Scientist: The target is the hydroxyacylglutathione hydrolase GloC from a Candidatus Acetothermia bacterium. The site is made mostly of loops and helices, and the binder is a nanobody, with both chains numbered sequentially.

The target reads: MVFQVLETPGHTPGSVTFKSGGMLFTGDTLFAGSCGRTDFPGGDWRAMLASLKRLYELPGEFKVYPGHEWTTTLGDERRTNCFMRQALDEA

The starting nanobody reads: QVQLVESGGGSVQAGGSLRLSCAASGKLSNLYLVGWFRQAPGKEREGVAALLVEYDLPYYADSVKGRFTVSLDNAKNTVYLQMNSLKPEDTALYYCAAIPKGSFPSISEEGFDYWGQGTQVTVSA

In silico complex, binder last:
């Protein structure tokens, strides 16, 4: 299995998302209905918004495996995730 | 403040079904996310399913996809978890939890503001 590494900082400066085929492993960047916190040391809200926009703009559909809890799809999150929508407006 | 009361737990043989209910004391439309969590003996509590209330959009853990369905009834201010094809590993105390609108929606159990007292589900081999 081959993974592409996408830099998706925001929760930490070194946060990444792994992409393989139709799957995204989003760690603490994108969650079902949410995103990672940026108020810990090293967190950066502007970087989070840019990272969420980068994920939004990926072509195609992906199953999303966050670091915590429930899985989702990128299509669902594009339509319903308030932080991804904010990223489009502000990033 | 919102009170959550779970019901519908019980004992069932493997392959059986149960429907859990989570009755809220206020309007569901005031909630951002309603989650179902479970805790088996000796294990940490884990998220099973959730509902993004505004969009009626369900989320599931992979271990329950295709077997569990979350839904709501706004008139009764109740969220349901329909559990089909139950397995012994589904045995746990099941909790309903909620994040109100306006709160930062952390999806870990620490981010849920309101919790029910739990309802036991026991699945025999």
């Amino acid at each position: 299995m081959v993974f592409q590494v996408l830099e998706t900082p925001g929760h930490t400066p070194g946060s990444v998302t792994f992409k393989s085929g139709g799957m995204l492993f989003t760690g603490d960047t994108l969650f079902a209905g949410s995103c990672g916190r940026t108020d810990f040391p090293g967190g950066d809200w502007r970087a989070m918004l840019a990272s969420l926009k980068r994920l939004y703009e990926l072509p195609g559909e992906f199953k999303v495996y966050p670091g915590h809890e429930w899985t989702t799809t990128l299509g669902d999150e594009r339509r319903t995730n308030c932080f991804m929508r904010q990223a489009l407006d502000e990033a | 403040q919102v009170q959550l009361v779970e019901s519908g737990g019980g004992s069932v043989q493997a392959g059986g079904s149960l429907r859990l209910s989570c009755a809220a004391s206020g309007k569901l439309s005031n909630l951002y996310l309603v989650g179902w969590f479970r805790q088996a003996p000796g294990k940490e509590r884990e998220g099973v399913a959730a509902l993004l209330v505004e969009y009626d959009l369900p989320y599931y853990a992979d271990s329950v996809k295709g077997r569990f369905t979350v839904s709501l009834d706004n008139a009764k201010n109740t969220v349901y978890l329909q559990m089909n094809s139950l397995k012994p590993e589904d045995t746990a105390l099941y909790y309903c939890a909620a994040i109100p609108k306006g709160s930062f929606p952390s999806i870990s159990e620490e981010g849920f503001d309101y919790w029910g007292q739990g309802t036991q589900v026991t699945v025999s081999a």

Colleague: All the structures and binding effects we discuss are computed predictions, so don't take them as experimental findings.

Scientist: What happens to binding if we go with L57N and F112M?

Colleague: It is predicted to get much weaker. Binder L57 in CDR2 rests against target D76 and T80, and binder F112 in CDR3 against target W70. The mutant has no reliable placement. Lost hydrophobic packing could explain that, through either edit or both.

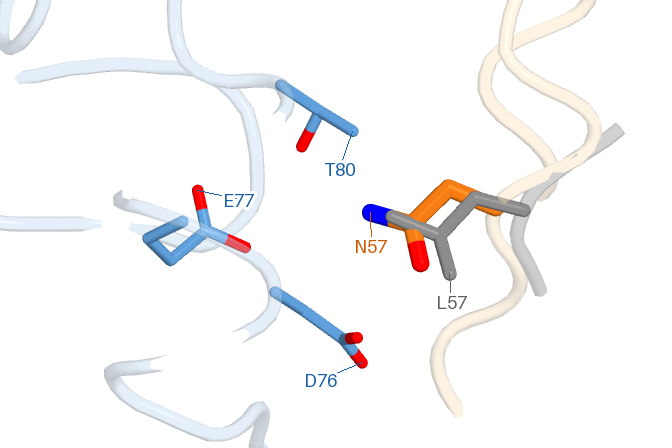
Binder edit L57N, old side chain gray and new orange, with target D76, E77 and T80 in blue. Throughout, dashed lines are the polar contacts of just the one model drawn; the text goes by what most predictions agree on, which may be fewer bonds.

Scientist: How would you classify E109R: affinity-enhancing, affinity-reducing or neutral?

Colleague: Neutral, by prediction, so the baseline stays. Both glutamate and arginine only graze target E69, which may be why this CDR3 charge reversal matters so little.

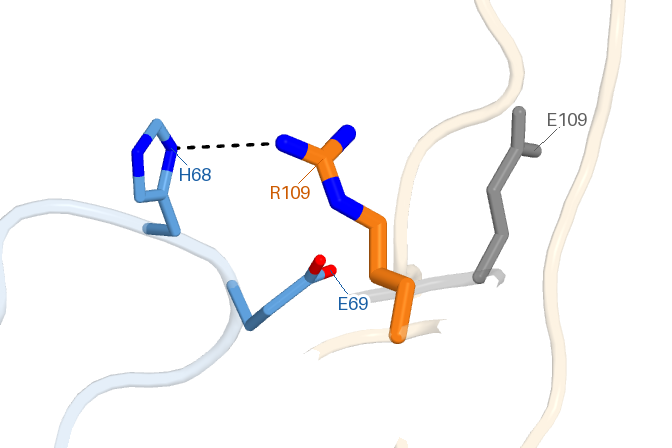
Binder edit E109R with target H68 and E69.

Scientist: Would a mutant with Y55Q, E109V and F112Y outcompete the baseline?

Colleague: No, it is expected to lose badly. Binder Y55 lies against target T80 and hydrogen-bonds to target R85, while binder F112 meets target W70. No dependable complex emerges. Those aromatic positions seem likelier causes than the marginal binder E109, but nothing separates them here.

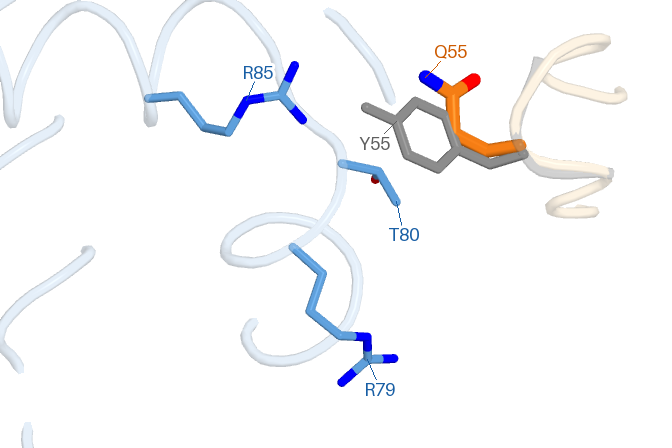
Binder edit Y55Q with target R79, T80 and R85.

Scientist: Is Y32L worth synthesizing for tighter binding?

Colleague: No, its predicted binding is far worse. This CDR1 tyrosine hydrogen-bonds to the backbone of target G33. Leucine's side chain cannot, which may be why the mutant finds no convincing fit.

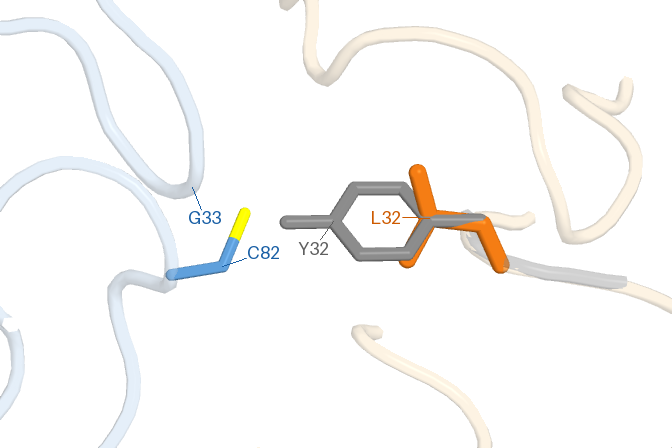
Binder edit Y32L with target G33 and C82.

Scientist: Consider L52H, I107P and E109R. Do they raise, lower or preserve binding?

Colleague: They raise predicted binding, and all three enter the baseline. Binder L52 only brushes target T80, whereas histidine sits against it and hydrogen-bonds to its backbone. Binder position 107 trades target F31, S34 and W70 for C35 and F83, and binder R109 just reaches target R37. Binder Y32 also gains a bond to target C82's backbone, while binder Y59 loses target G33. E109R alone looks neutral, which points toward the other edits without singling one out.

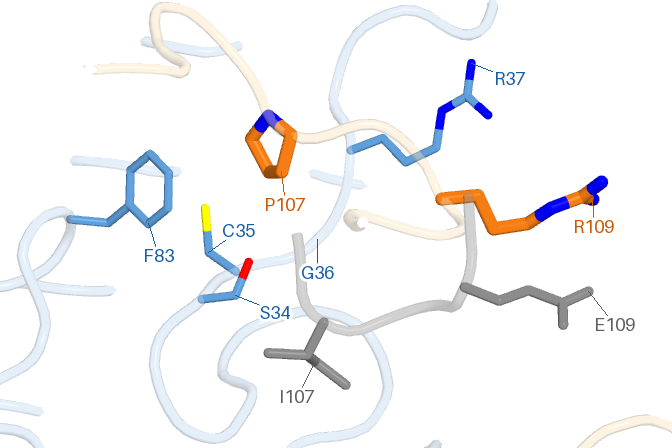
Binder edits I107P and E109R with target S34, C35, R37 and F83.

Scientist: What is the binding consequence of Y32S, Y55R and S108R?

Colleague: Decline, predicted to be steep, with no trustworthy pose. Serine is probably too short to replace binder Y32 against the backbone of target G33 and C82. The new arginines might also be repelled, at binder 55 by target R85 and at binder 108 by target R37.

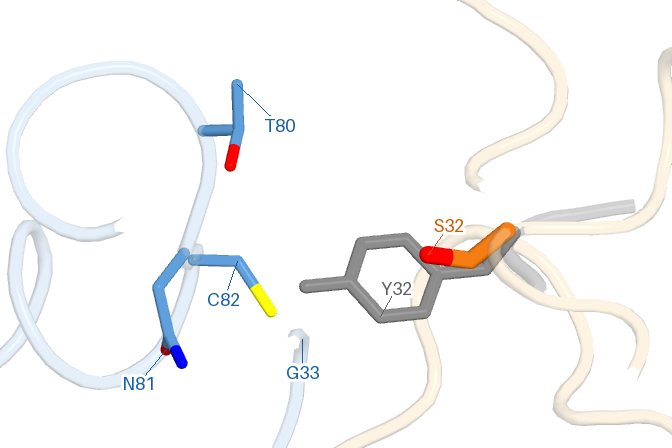
Binder edit Y32S with target G33, T80, N81 and C82.

Scientist: What happens to binding with P105M?

Colleague: Modelled binding gets weaker. The proline skims target W45 and F83, methionine skims only W45, and binder L33 comes away from target G33. Such light contacts explain little, though proline's rigidity may help shape CDR3.

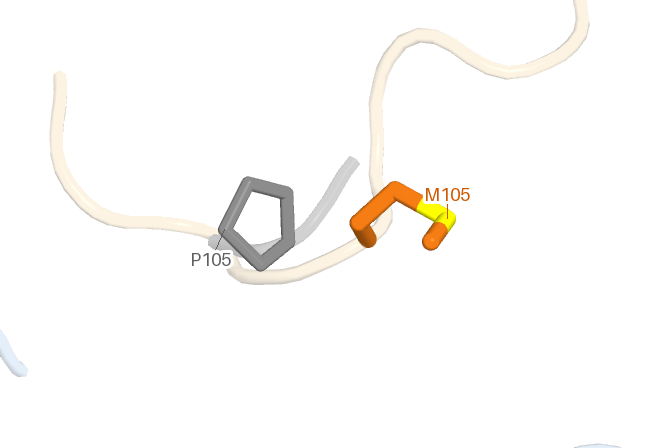
Binder edit P105M in close-up.

Scientist: How would you classify Y32K with G111S?

Colleague: Affinity-enhancing in the prediction, so both join the baseline. Lysine keeps the hydrogen bond to target G33's backbone, giving up tyrosine's packing and its bond to target C82. Binder 111 has no lasting contact either way. Elsewhere, binder D62 picks up a salt bridge to target K63, binder Y60 a bond to target T71, and binder E110 contact with target F83, while binder H52 loosens from target T80. The interface seems to readjust broadly, and this mutant alone can't divide the credit.

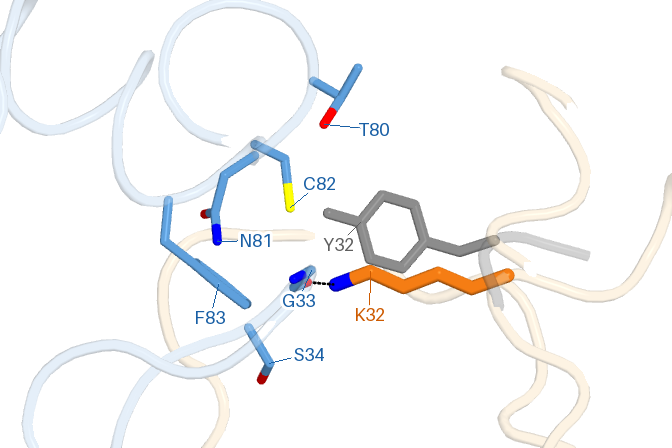
Binder edit Y32K with target G33, S34, T80, C82 and F83.

Scientist: Would F112L outcompete the baseline?

Colleague: No, it is predicted to lose. Phenylalanine lies against target W70, whereas leucine makes no sustained contact. Binder F104 also leaves target C82 and F83, as binder P105 settles against target C35, W45 and F83. Hydrophobicity alone seems insufficient, and reaching the tryptophan may take the larger, flat ring.

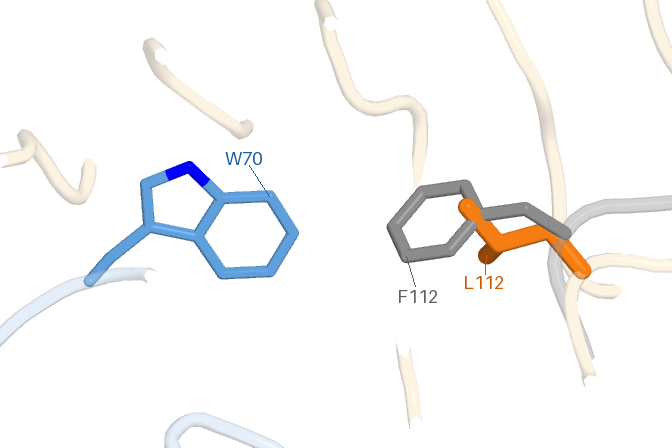
Binder edit F112L with target W70.

Scientist: Is G35P with P107L worth making for tighter binding?

Colleague: No, it is expected to bind far worse, and its position on the target is unresolved. Binder G35 is at the edge of contact with target W70, and binder P107 now leans on target W45. Replacing glycine with proline could strain the backbone, or leucine could crowd the CDR3 contact.

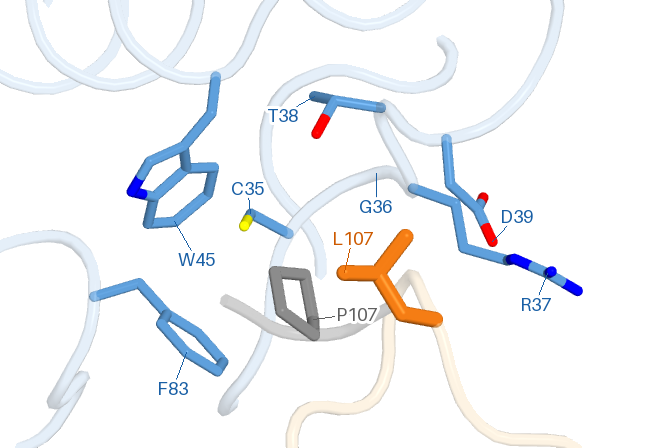
Binder edit P107L with target C35, T38, D39, W45 and F83.

Scientist: Consider A50Y and F112Y. Is binding raised, lowered or preserved?

Colleague: Sharply lowered, by prediction, with no credible complex. Binder A50 and F112 both press against target W70. Tyrosine adds a whole ring at one position and a hydroxyl at the other, so I suspect there is too little room around that tryptophan.

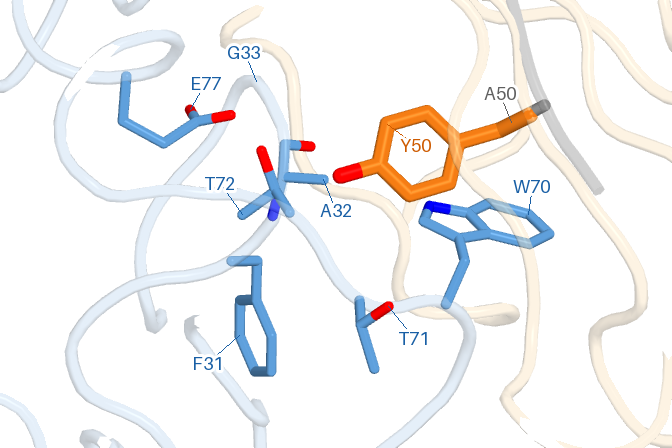
Binder edit A50Y with target A32, W70, T71, T72 and E77.

Scientist: What is your a verdict on H52Y?

Colleague: Decline, and the computed drop is large. Binder H52 now only grazes target G33 and T80, yet the mutant can't be placed reliably. Lost contacts hardly explain that, though the bigger ring may not fit.

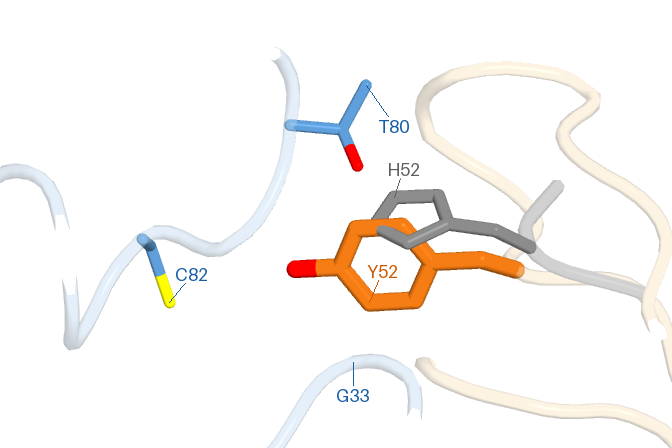
Binder edit H52Y with target G33, T80 and C82.

Scientist: What happens if we go with Y55L and F104P?

Colleague: Predicted binding gets much weaker, with no clear binding mode. Binder Y55 rests on target T80, and binder F104 on target C82 and F83. Two aromatic surfaces disappear at once, and proline may also bend CDR3, so the cause stays ambiguous.

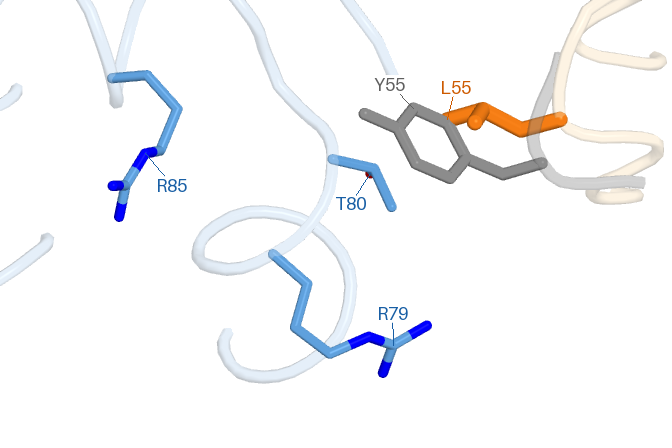
Binder edit Y55L with target R79, T80 and R85.

Scientist: How would you classify K32R, G35R and P107A together?

Colleague: Strongly affinity-reducing in the model, which settles on no dependable arrangement. Binder K32 bonds to target G33's backbone, binder G35 lies near target W70, and binder P107 meets target W45. Arginine in place of glycine could be especially hard to accommodate, but no edit is isolated.

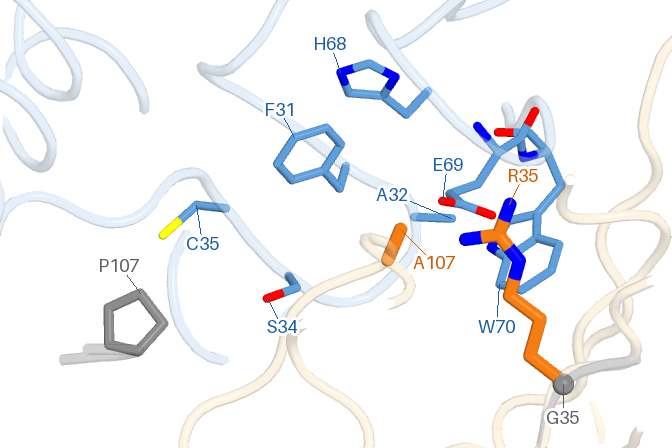
Binder edits P107A and G35R with target F31, S34, C35, E69 and W70.

Scientist: Would P107S outcompete the baseline?

Colleague: Yes, it is predicted to, and it becomes the baseline. Serine only brushes target W45, where proline packs, but its neighbors engage. Binder S108 takes over against W45 and forms a backbone-to-backbone hydrogen bond with target T38, and binder R109 meets target D39. Binder F104 loses target C82 and F83. Removing proline's constraint plausibly lets CDR3 lie along this target loop.

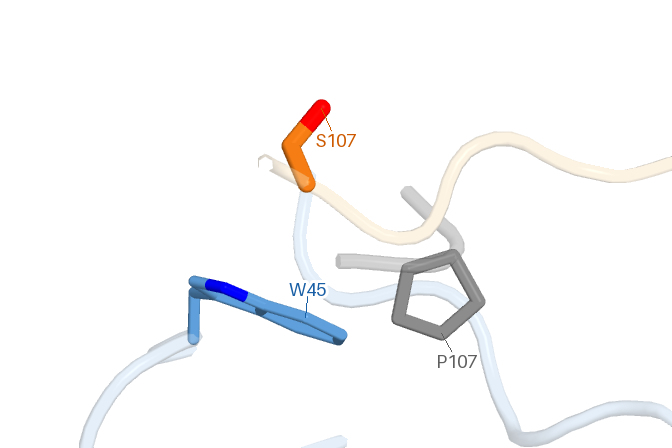
Binder edit P107S with target W45.

Scientist: Is K32Y worth synthesizing for tighter binding?

Colleague: No, it is predicted to bind worse, so lysine stays. Tyrosine keeps the bond to target G33's backbone and adds packing on target G33 and C82. Binder H52 and F104 regain contacts too. But binder S108 and R109 lose their hold on target T38, W45 and D39, suggesting that the richer local contact costs a more valuable CDR3 arrangement.

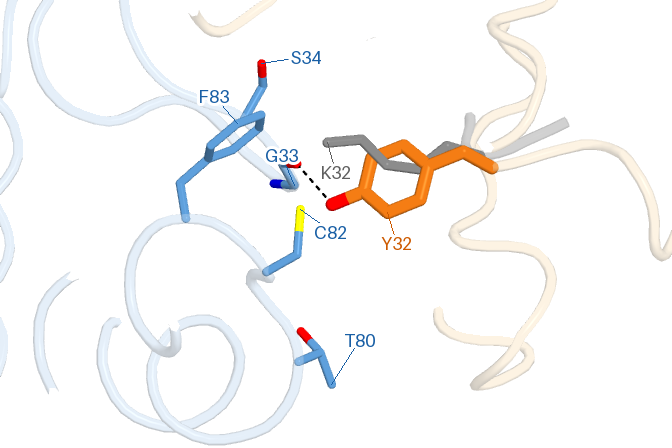
Binder edit K32Y with target G33, S34, T80, C82 and F83.

Scientist: Which design is best overall?

Colleague: The one carrying Y32K, L52H, I107S, E109R and G111S relative to the start. Its predicted binding is far better than the starting nanobody's, and its interface is modelled with confidence.

It reads: QVQLVESGGGSVQAGGSLRLSCAASGKLSNLKLVGWFRQAPGKEREGVAALHVEYDLPYYADSVKGRFTVSLDNAKNTVYLQMNSLKPEDTALYYCAAIPKGSFPSSSRESFDYWGQGTQVTVSA

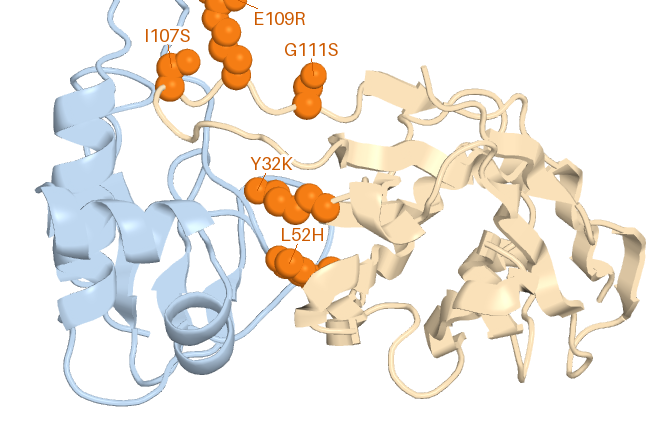
The whole final complex, target pale blue and binder pale orange, with side chains that differ from the start as orange spheres.

Scientist: So what does this target want from a binder?

Colleague: The predictions favor surrounding target W70 with binder phenylalanines at 37 and 112 and a small alanine at 50. Binder Y55 and L57 supply broad, hydrophobic surfaces around target T80, with Y55 also bonding to target R85. Binder Y59 against target W70, binder Y60's backbone bonds to target T71 and binder D62's salt bridge to target K63 extend that surface, though no mutant tests them.

At binder 32 they favor a long hydrogen-bond donor that reaches target G33's backbone, with lysine ahead of tyrosine in the final setting. In CDR3 they favor proline at 105 and serine at 107, with binder S108 against target T38 and W45 and binder R109 forming a salt bridge to target D39.

They disfavor leucine at binder 32 or 112, tyrosine at 52 and methionine at 105. Less certainly, since those edits come in combinations, they also argue against enlarging binder G35 or A50 and removing the ring at binder 55.